Scientist: The target is a DUF2493 domain-containing protein, or possibly one domain of it, and the binder is a nanobody.

Target sequence: MRKGAQVSKIIIAGSRDIEYYDIERLIENAQANLGFSHISEVVSGCATGIDTLGIKWAEERNIPVKRFPADWERYGRVAGPMRNRQMAEYVGQSGYLVCVWDGKSRGTRNMIEEAKRVGIKRWIERI

Starting nanobody: EVQLVESGGGLVQAGGSLRLSCVASGIDISDHFVAWYRQPPGNERDWVATIWDDLASYADSVKGRFTVSRDNAKNTLYLQMNSLEPEDTATYYCWDFDKKIWGQGTLVTVSS

Predicted starting complex, target first:
């Protein structure tokens, strides 16, 4: 028996201003380029935009979602980076980041940096 | 082996100032999310301030009076407390969010 199918937690993240994006195609591209097939869990920071679209995509496919909302009320400017580190640590080195980035969003840049720090493989679609 | 040790607490008059230190050993905290909490007598621990990189956040009750900072060369977290009030009386603890460890605490008593 060959080693079982790669079972992966993925972070779906990206810019907050994006109302519409083809998440199915994004995931297909990520799978083809990064070499993972089975998604065991979608991990989300629960922001508007890509985060929300990713949650909806996962729910429509009955894929579990692990939510990491930032505690802006308590931690202010520190909340976003803190939440992104928690997500990266949760998925670990064997996870993936699938990301849509406008090249400007600091929150998305930070998520990419946190994934890199952990060694998470990344697929980034730049718009 | 890994520990956080607070110091600098003591008795101070209302309106006074204190600077607390939290020295980390056995780990480098320069890239960590680290915080000060306090536990007033007979109460639960309350969040006071958090710092990461060049970003800091404060509880409403201490904004404008307290400043969190760090010296990465000394692996030390600081809390500068100004305009102290009797309500600031508490044991002050440092907390490392990355390693989930507490220090042992340092007592601050503010007399009226």
């Amino acid at each position: 028996m060959r080693k079982g199918a790669q079972v992966s937690k993925i972070i779906i993240a990206g810019s907050r201003d994006i109302e519409y994006y083809d998440i199915e195609r994004l995931i297909e591209n990520a799978q083809a380029n990064l070499g993972f097939s089975h998604i065991s869990e979608v991990v989300s920071g629960c922001a508007t935009g890509i985060d929300t679209l990713g949650i909806k995509w996962a729910e429509e496919r009955n894929i579990p979602v692990k939510r990491f909302p930032a505690d802006w009320e308590r931690y202010g400017r520190v909340a976003g980076p803190m939440r992104n580190r928690q997500m990266a640590e949760y998925v670990g080195q064997s996870g993936y980041l699938v990301c849509v980035w406008d090249g400007k969003s600091r929150g998305t840049r930070n998520m990419i940096e946190e994934a890199k720090r952990v060694g998470i493989k990344r697929w980034i679609e730049r718009i | 082996e890994v520990q956080l040790v607070e110091s600098g607490g003591g008795l101070v008059q209302a309106g006074g100032s204190l600077r607390l230190s939290c020295v980390a050993s056995g780990i480098d905290i320069s890239d960590h999310f680290v915080a000060w909490y306090r536990q007033p007598p007979g109460n639960e621990r309350d969040w006071v301030a958090t710092i990461w990189d060049d970003l800091a956040s404060y509880a409403d009750s201490v904004k404008g009076r307290f400043t969190v900072s760090r010296d990465n060369a000394k692996n030390t977290l600081y809390l500068q407390m100004n305009s102290l009030e009797p309500e600031d009386t508490a044991t002050y603890y440092c907390w490392d969010f990355d390693k989930k460890i507490w220090g042992q605490g340092t007592l601050v008593t503010v007399s009226s």

Numbering runs sequentially along each chain, without an antibody scheme. Where is the site?

Colleague: It is mostly helical, comprising target R74, Y75, V78, P81, M82, R85, N110, E114 and R117, plus loop residues G76 and R77. All the structures and outcomes here are model predictions, untested by experiment.

Scientist: What does S57E do? Binder S57, in CDR2, rests against target Y75 and hydrogen-bonds to its backbone.

Colleague: Predicted affinity is about the same. E57 lies against target G76, R77 and V78, forming a salt bridge and a backbone hydrogen bond with R77. Binder A56 also bonds to R77, while binder D31 switches its salt bridge from target R85 to R117. Gains and losses may cancel, and the starting design stays.

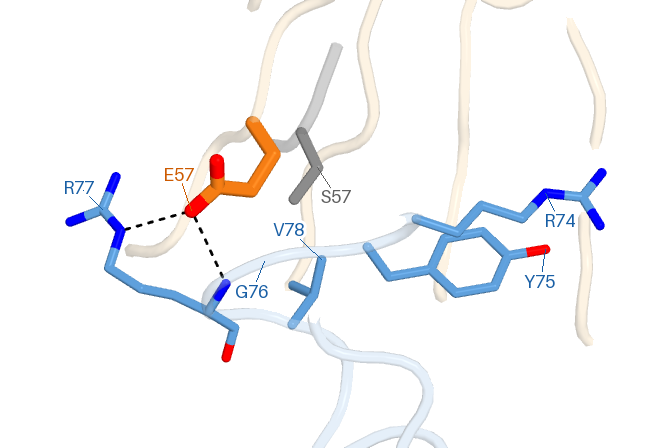
S57E beside target R74, Y75, G76, R77 and V78, with the old side chain gray, the new one orange and target residues blue. Dashes in these pictures mark polar contacts in a single prediction; a bond that most other predictions lack is treated as absent in the text.

Scientist: And D98Y? Binder D98, in CDR3, forms a salt bridge with target R85.

Colleague: That mutant is far less likely to bind, by the model, and is dropped. It has no reliable pose to inspect, but replacing a compact acid with a bulky neutral ring probably removes an important charge pair.

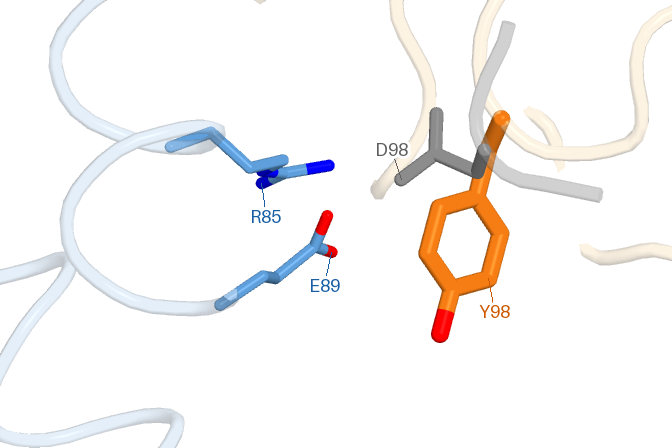
D98Y with target R85 and E89.

Scientist: What about D53K, at a CDR2 position with no consistent target contact?

Colleague: Predicted affinity is higher, making this the current lead. K53 has no consistent contact either, though binder S57 gains a hydrogen bond to the backbone of target R74. The charge reversal might alter the loop's shape or longer-range electrostatics, but the contacts don't settle it.

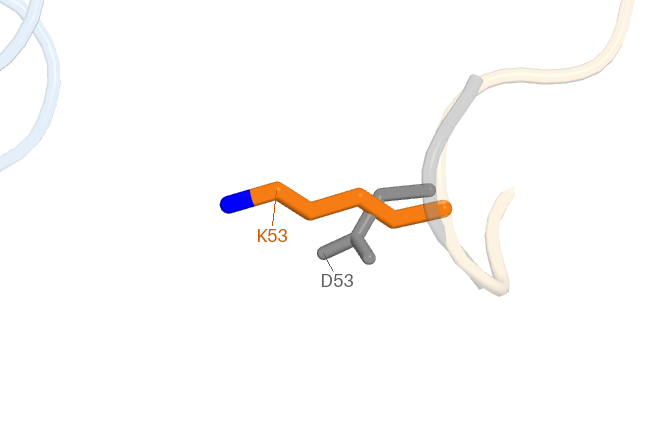
D53K, with no target residue near enough to be drawn.

Scientist: With K53 in place, how does D31G/S57E fare? Binder D31, in CDR1, holds target R85 through a salt bridge and a backbone hydrogen bond. S57 touches target Y75 and bonds to the backbones of R74 and Y75.

Colleague: The modelled interaction gets weaker, so neither change is kept. G31 retains only the backbone bond. E57 touches Y75 and G76 and again pairs with R77, as does the backbone of binder A56. S57E made little difference earlier, which casts suspicion on glycine, but that was without K53.

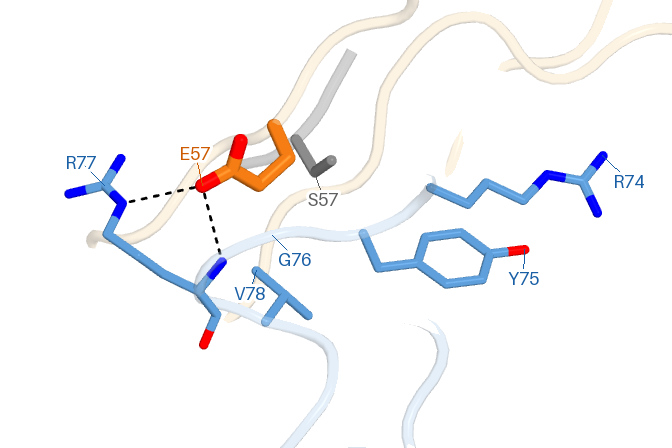
The S57E change of D31G/S57E, with target R74, Y75, G76, R77 and V78.

Scientist: Binder T50, in CDR2, sits against target Y75. What happens with T50S?

Colleague: Predicted affinity is lower, and threonine stays. S50 touches target V78 instead of Y75, and binder S57 loses its bond to R74. Removing a methyl group probably leaves this nonpolar patch less well filled.

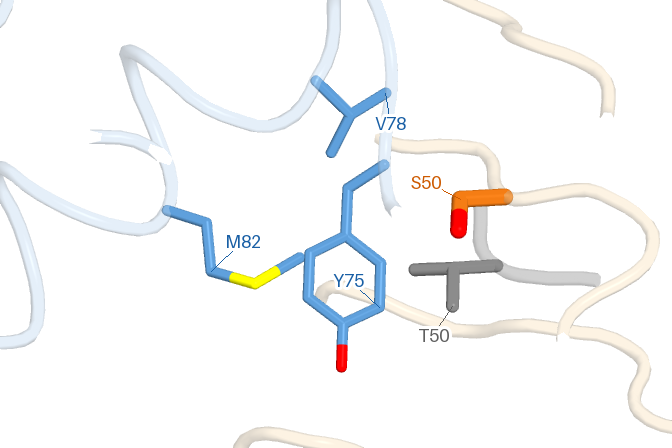
T50S with target Y75, V78 and M82.

Scientist: And D31N, at the aspartate that has both a salt bridge and a backbone bond to target R85?

Colleague: The mutant is about as likely to bind, by the model, and isn't adopted. N31 keeps the backbone bond and replaces the salt bridge with a hydrogen bond, while the S57 bond to R74 disappears. A neutral amide of similar size seems an adequate substitute.

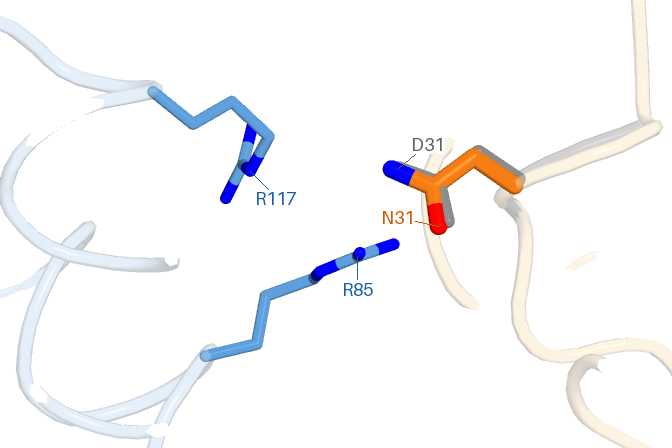
D31N with target R85 and R117.

Scientist: Its CDR1 neighbour H32 only grazes target R85. What does H32N do?

Colleague: Predicted affinity hardly moves, so histidine remains. N32 also just brushes R85, suggesting that neither side chain contributes much.

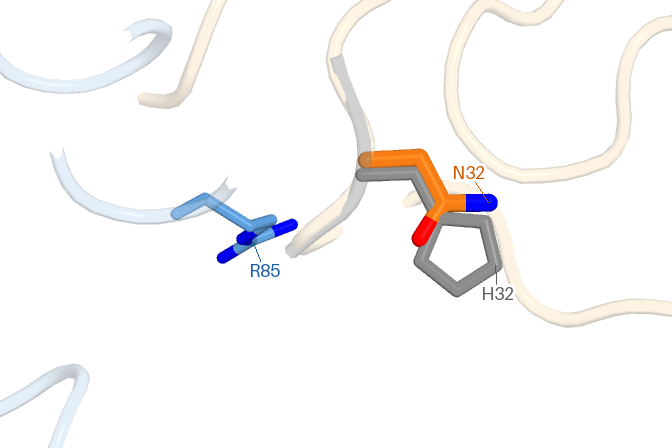
H32N with target R85.

Scientist: How about F33Y/D54S? Binder F33, in CDR1, nestles among target V78, P81, M82 and R85. D54, in CDR2, has no regular partner.

Colleague: The modelled interaction gets much weaker, and both changes are discarded. Y33 keeps all those neighbours and adds a hydrogen bond to the P81 backbone. S54 has no regular partner either, and S57 loses its R74 bond. The hydroxyl may be costly to bury, but the contacts don't explain so large a drop, and either change could be responsible.

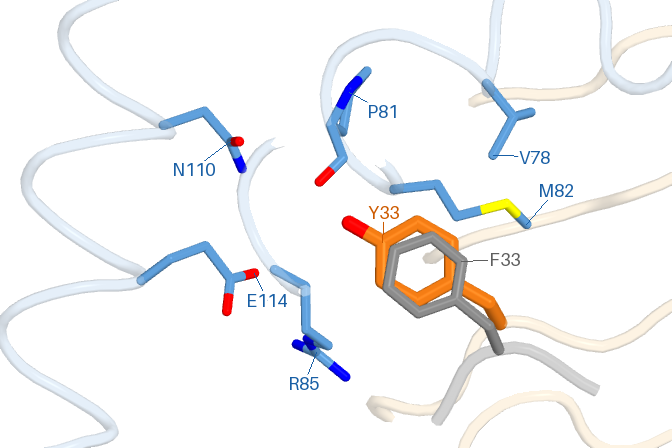
The F33Y change of F33Y/D54S, with target V78, P81, M82, R85, N110 and E114.

Scientist: And F33H/Y58F? That replaces the same ring amid target V78, P81, M82 and R85, along with a CDR2 tyrosine that makes no lasting contact.

Colleague: By the model, this mutant is far less likely to bind, so the current lead stands. No dependable pose emerges. The smaller, more polar histidine may suit that patch poorly, though Y58F could also contribute.

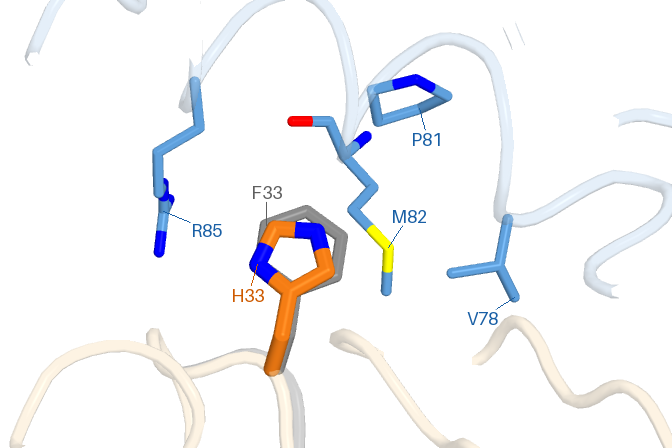
The F33H change of F33H/Y58F, overlaid on the earlier design's pose, with target V78, P81, M82 and R85.

Scientist: What does D31Y do to the aspartate's pairing with target R85?

Colleague: Predicted affinity is lower, and the change is rejected. Y31 keeps only the backbone bond, and S57 loses its bond to R74. Since asparagine is tolerated, the trouble is probably the ring's size or shape rather than lost charge alone.

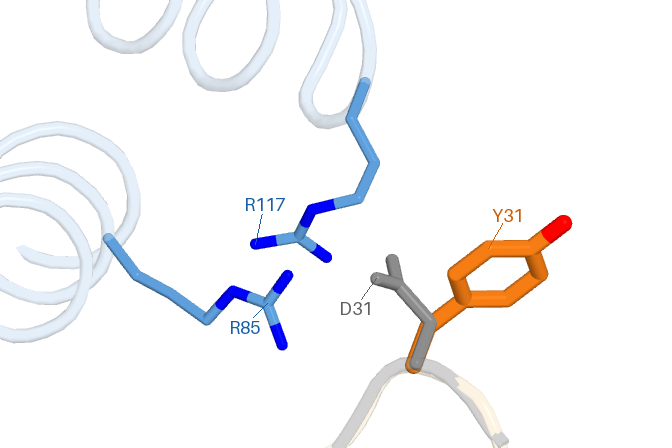
D31Y with target R85 and R117.

Scientist: Binder L55, in CDR2, leans on target R77. What about L55E?

Colleague: The modelled interaction gets weaker, so leucine stays. E55 still touches R77 but forms no salt bridge, and the S57 bond to R74 goes. Arginine has a hydrocarbon stalk as well as a charged tip, and leucine probably suits that stalk better.

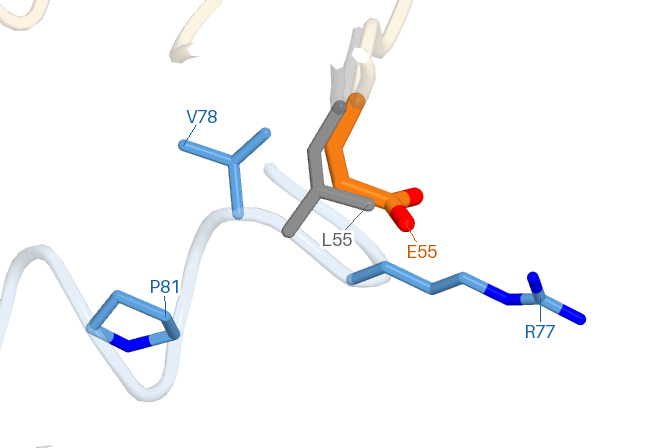
L55E with target R77, V78 and P81.

Scientist: And S57A? The serine touches target Y75 and hydrogen-bonds to the R74 and Y75 backbones.

Colleague: This mutant is more likely to bind, by the model, and becomes the current lead, carrying D53K/S57A. A57 gives up both bonds but still touches Y75, while binder D31 and D98 each gain a salt bridge to target R117. Perhaps the serine's bonds barely repay the cost of taking its hydroxyl out of water, and alanine lets the binder settle more favorably.

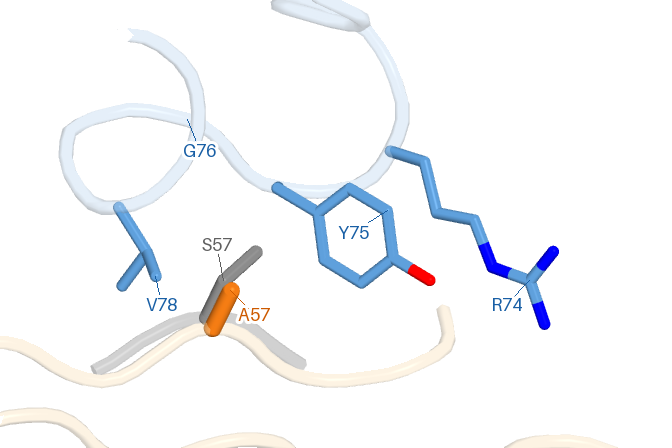
S57A with target R74, Y75, G76 and V78.

Scientist: Binder D31 now pairs with both target R85 and R117, besides its backbone bond to R85. How does D31N fare here?

Colleague: Predicted affinity is essentially unchanged, and aspartate stays. N31 has only the backbone bond, and binder D98 also loses R117. Those salt bridges apparently add little.

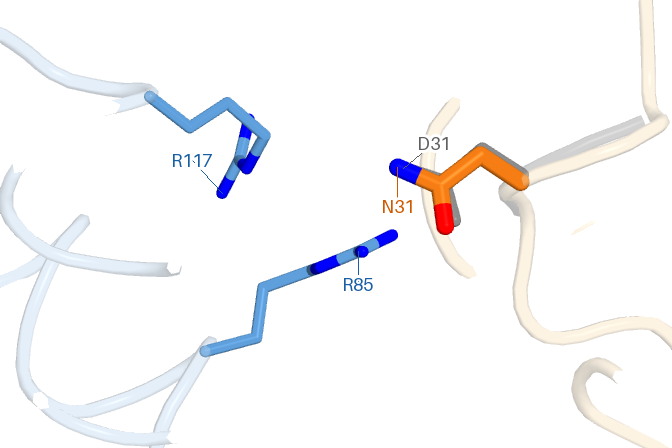
D31N in the D53K/S57A background, with target R85 and R117.

Scientist: And D31T, replacing that same partner of target R85 and R117?

Colleague: Here the modelled interaction gets weaker, so it isn't kept. T31 retains the backbone bond and D98 loses R117, just as with asparagine, so the contacts don't explain the difference. Threonine's branching near the backbone may suit the loop less well.

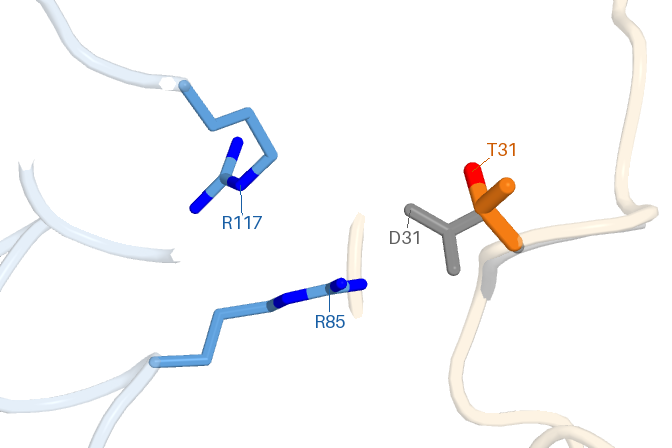
D31T with target R85 and R117.

Scientist: What about D31N/T50I? Binder D31 pairs with those two arginines, and T50 touches target Y75.

Colleague: Predicted affinity is higher, and both changes join the current lead. I50 reaches target Y75, V78 and M82. N31 hydrogen-bonds to R85 through backbone and side chain, and D98 loses R117. Because D31N alone makes little difference in this background, isoleucine probably supplies the gain by filling the nonpolar patch.

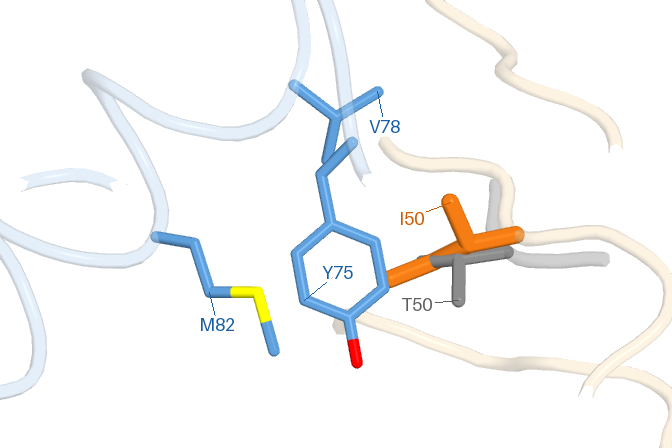
The T50I change of D31N/T50I, with target Y75, V78 and M82.

Scientist: What happens with F33L by itself? The phenylalanine still contacts target V78, P81, M82 and R85.

Colleague: The modelled interaction gets far weaker, and F33 stays. L33 touches only R85, binder N31 loses its backbone bond, and I50 loses V78. New contacts appear, with binder D46 pairing with target R74, K53 with target E113, and A57 touching V78. That suggests a shifted binder, with leucine unable to replace the broad, flat ring.

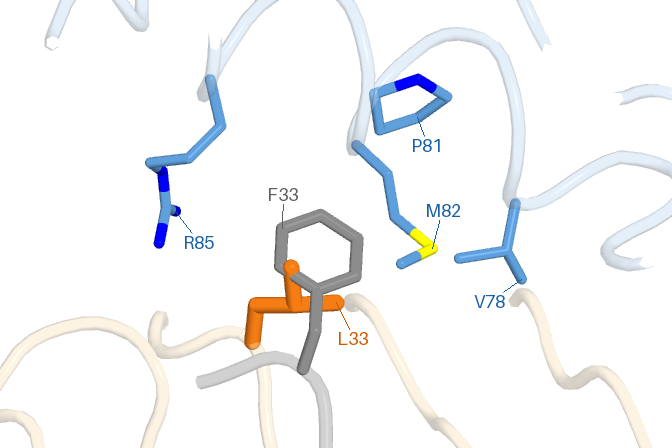
F33L with target V78, P81, M82 and R85.

Scientist: Binder F97, in CDR3, now rests on target M82. What does F97K do?

Colleague: The model finds the mutant about equally likely to bind, so phenylalanine remains. K97 still touches M82, though binder I50 loses V78. Lysine's long hydrocarbon chain can plausibly stand in for the ring.

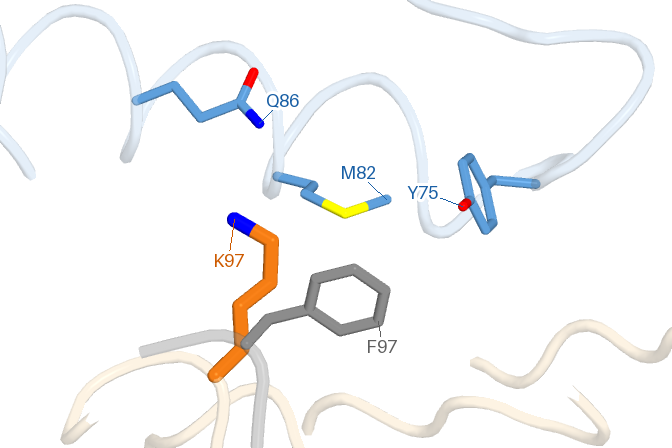
F97K with target Y75, M82 and Q86.

Scientist: And I50V, where binder I50 spans target Y75, V78 and M82?

Colleague: Predicted affinity holds roughly steady, and isoleucine is retained. V50 keeps Y75 and V78 but no longer reaches M82. A branched nonpolar side chain seems to matter more than that extra reach.

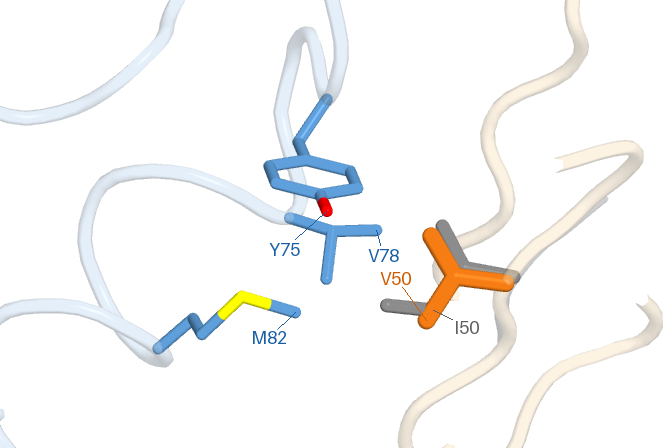
I50V with target Y75, V78 and M82.

Scientist: How about I50D, against the same target Y75, V78 and M82?

Colleague: Predicted affinity is far lower, and the change is discarded. The model finds no convincing pose. Burying a charge against that nonpolar surface is probably too costly, consistent with serine and threonine doing worse than isoleucine.

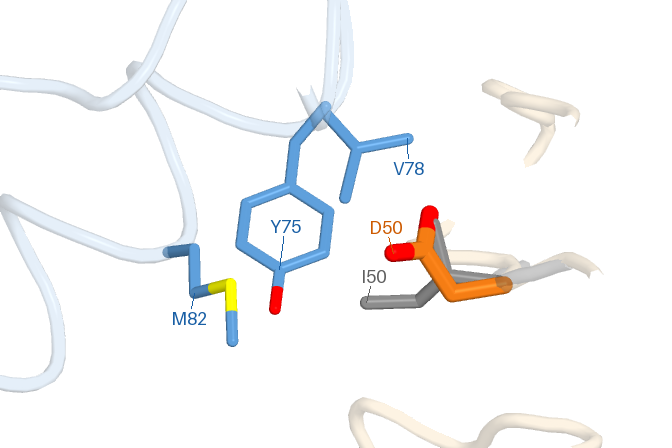
I50D overlaid on the earlier design's pose, with target Y75, V78 and M82.

Scientist: Which design comes out best overall?

Colleague: The one carrying D31N/T50I/D53K/S57A. Its predicted affinity is far higher than the starting design's, and its interface is modelled with confidence.

Final nanobody: EVQLVESGGGLVQAGGSLRLSCVASGIDISNHFVAWYRQPPGNERDWVAIIWKDLAAYADSVKGRFTVSRDNAKNTLYLQMNSLEPEDTATYYCWDFDKKIWGQGTLVTVSS

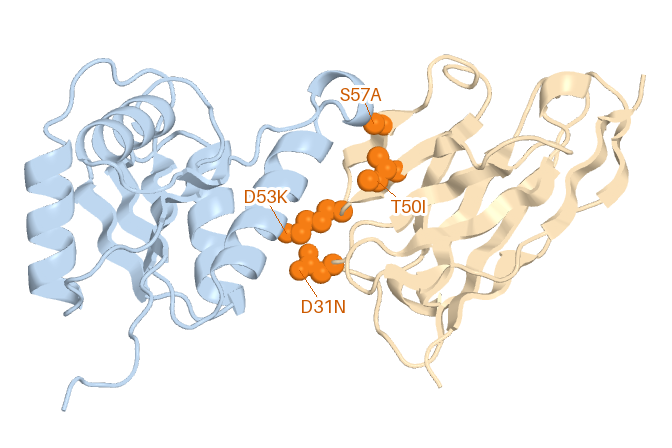
The whole final complex, with the target pale blue, the binder pale orange and side chains that differ from the start as orange spheres.

Scientist: So what does this target want from a binder?

Colleague: The predictions favor nonpolar cover for target Y75, V78, P81 and M82, with polar partners for R85. On the binder, that means phenylalanine at 33, isoleucine or valine at 50, alanine at 57 and leucine at 55 against target R77. Framework W47 rests on target R74 and Y75, and CDR2 W52 on P81, though neither is varied here. For R85, they favor aspartate at binder 98 and aspartate or asparagine at 31. Lysine is preferred to aspartate at 53 for unclear reasons, while 32 tolerates asparagine and 97 tolerates lysine.

They argue against replacing F33, most clearly with leucine, and against serine or aspartate at 50, glutamate at 55, tyrosine at 98, and tyrosine or threonine at 31. Although the site is rich in arginine, adding acids doesn't raise predicted affinity in these mutants, and a close nonpolar fit appears to count for more than extra salt bridges.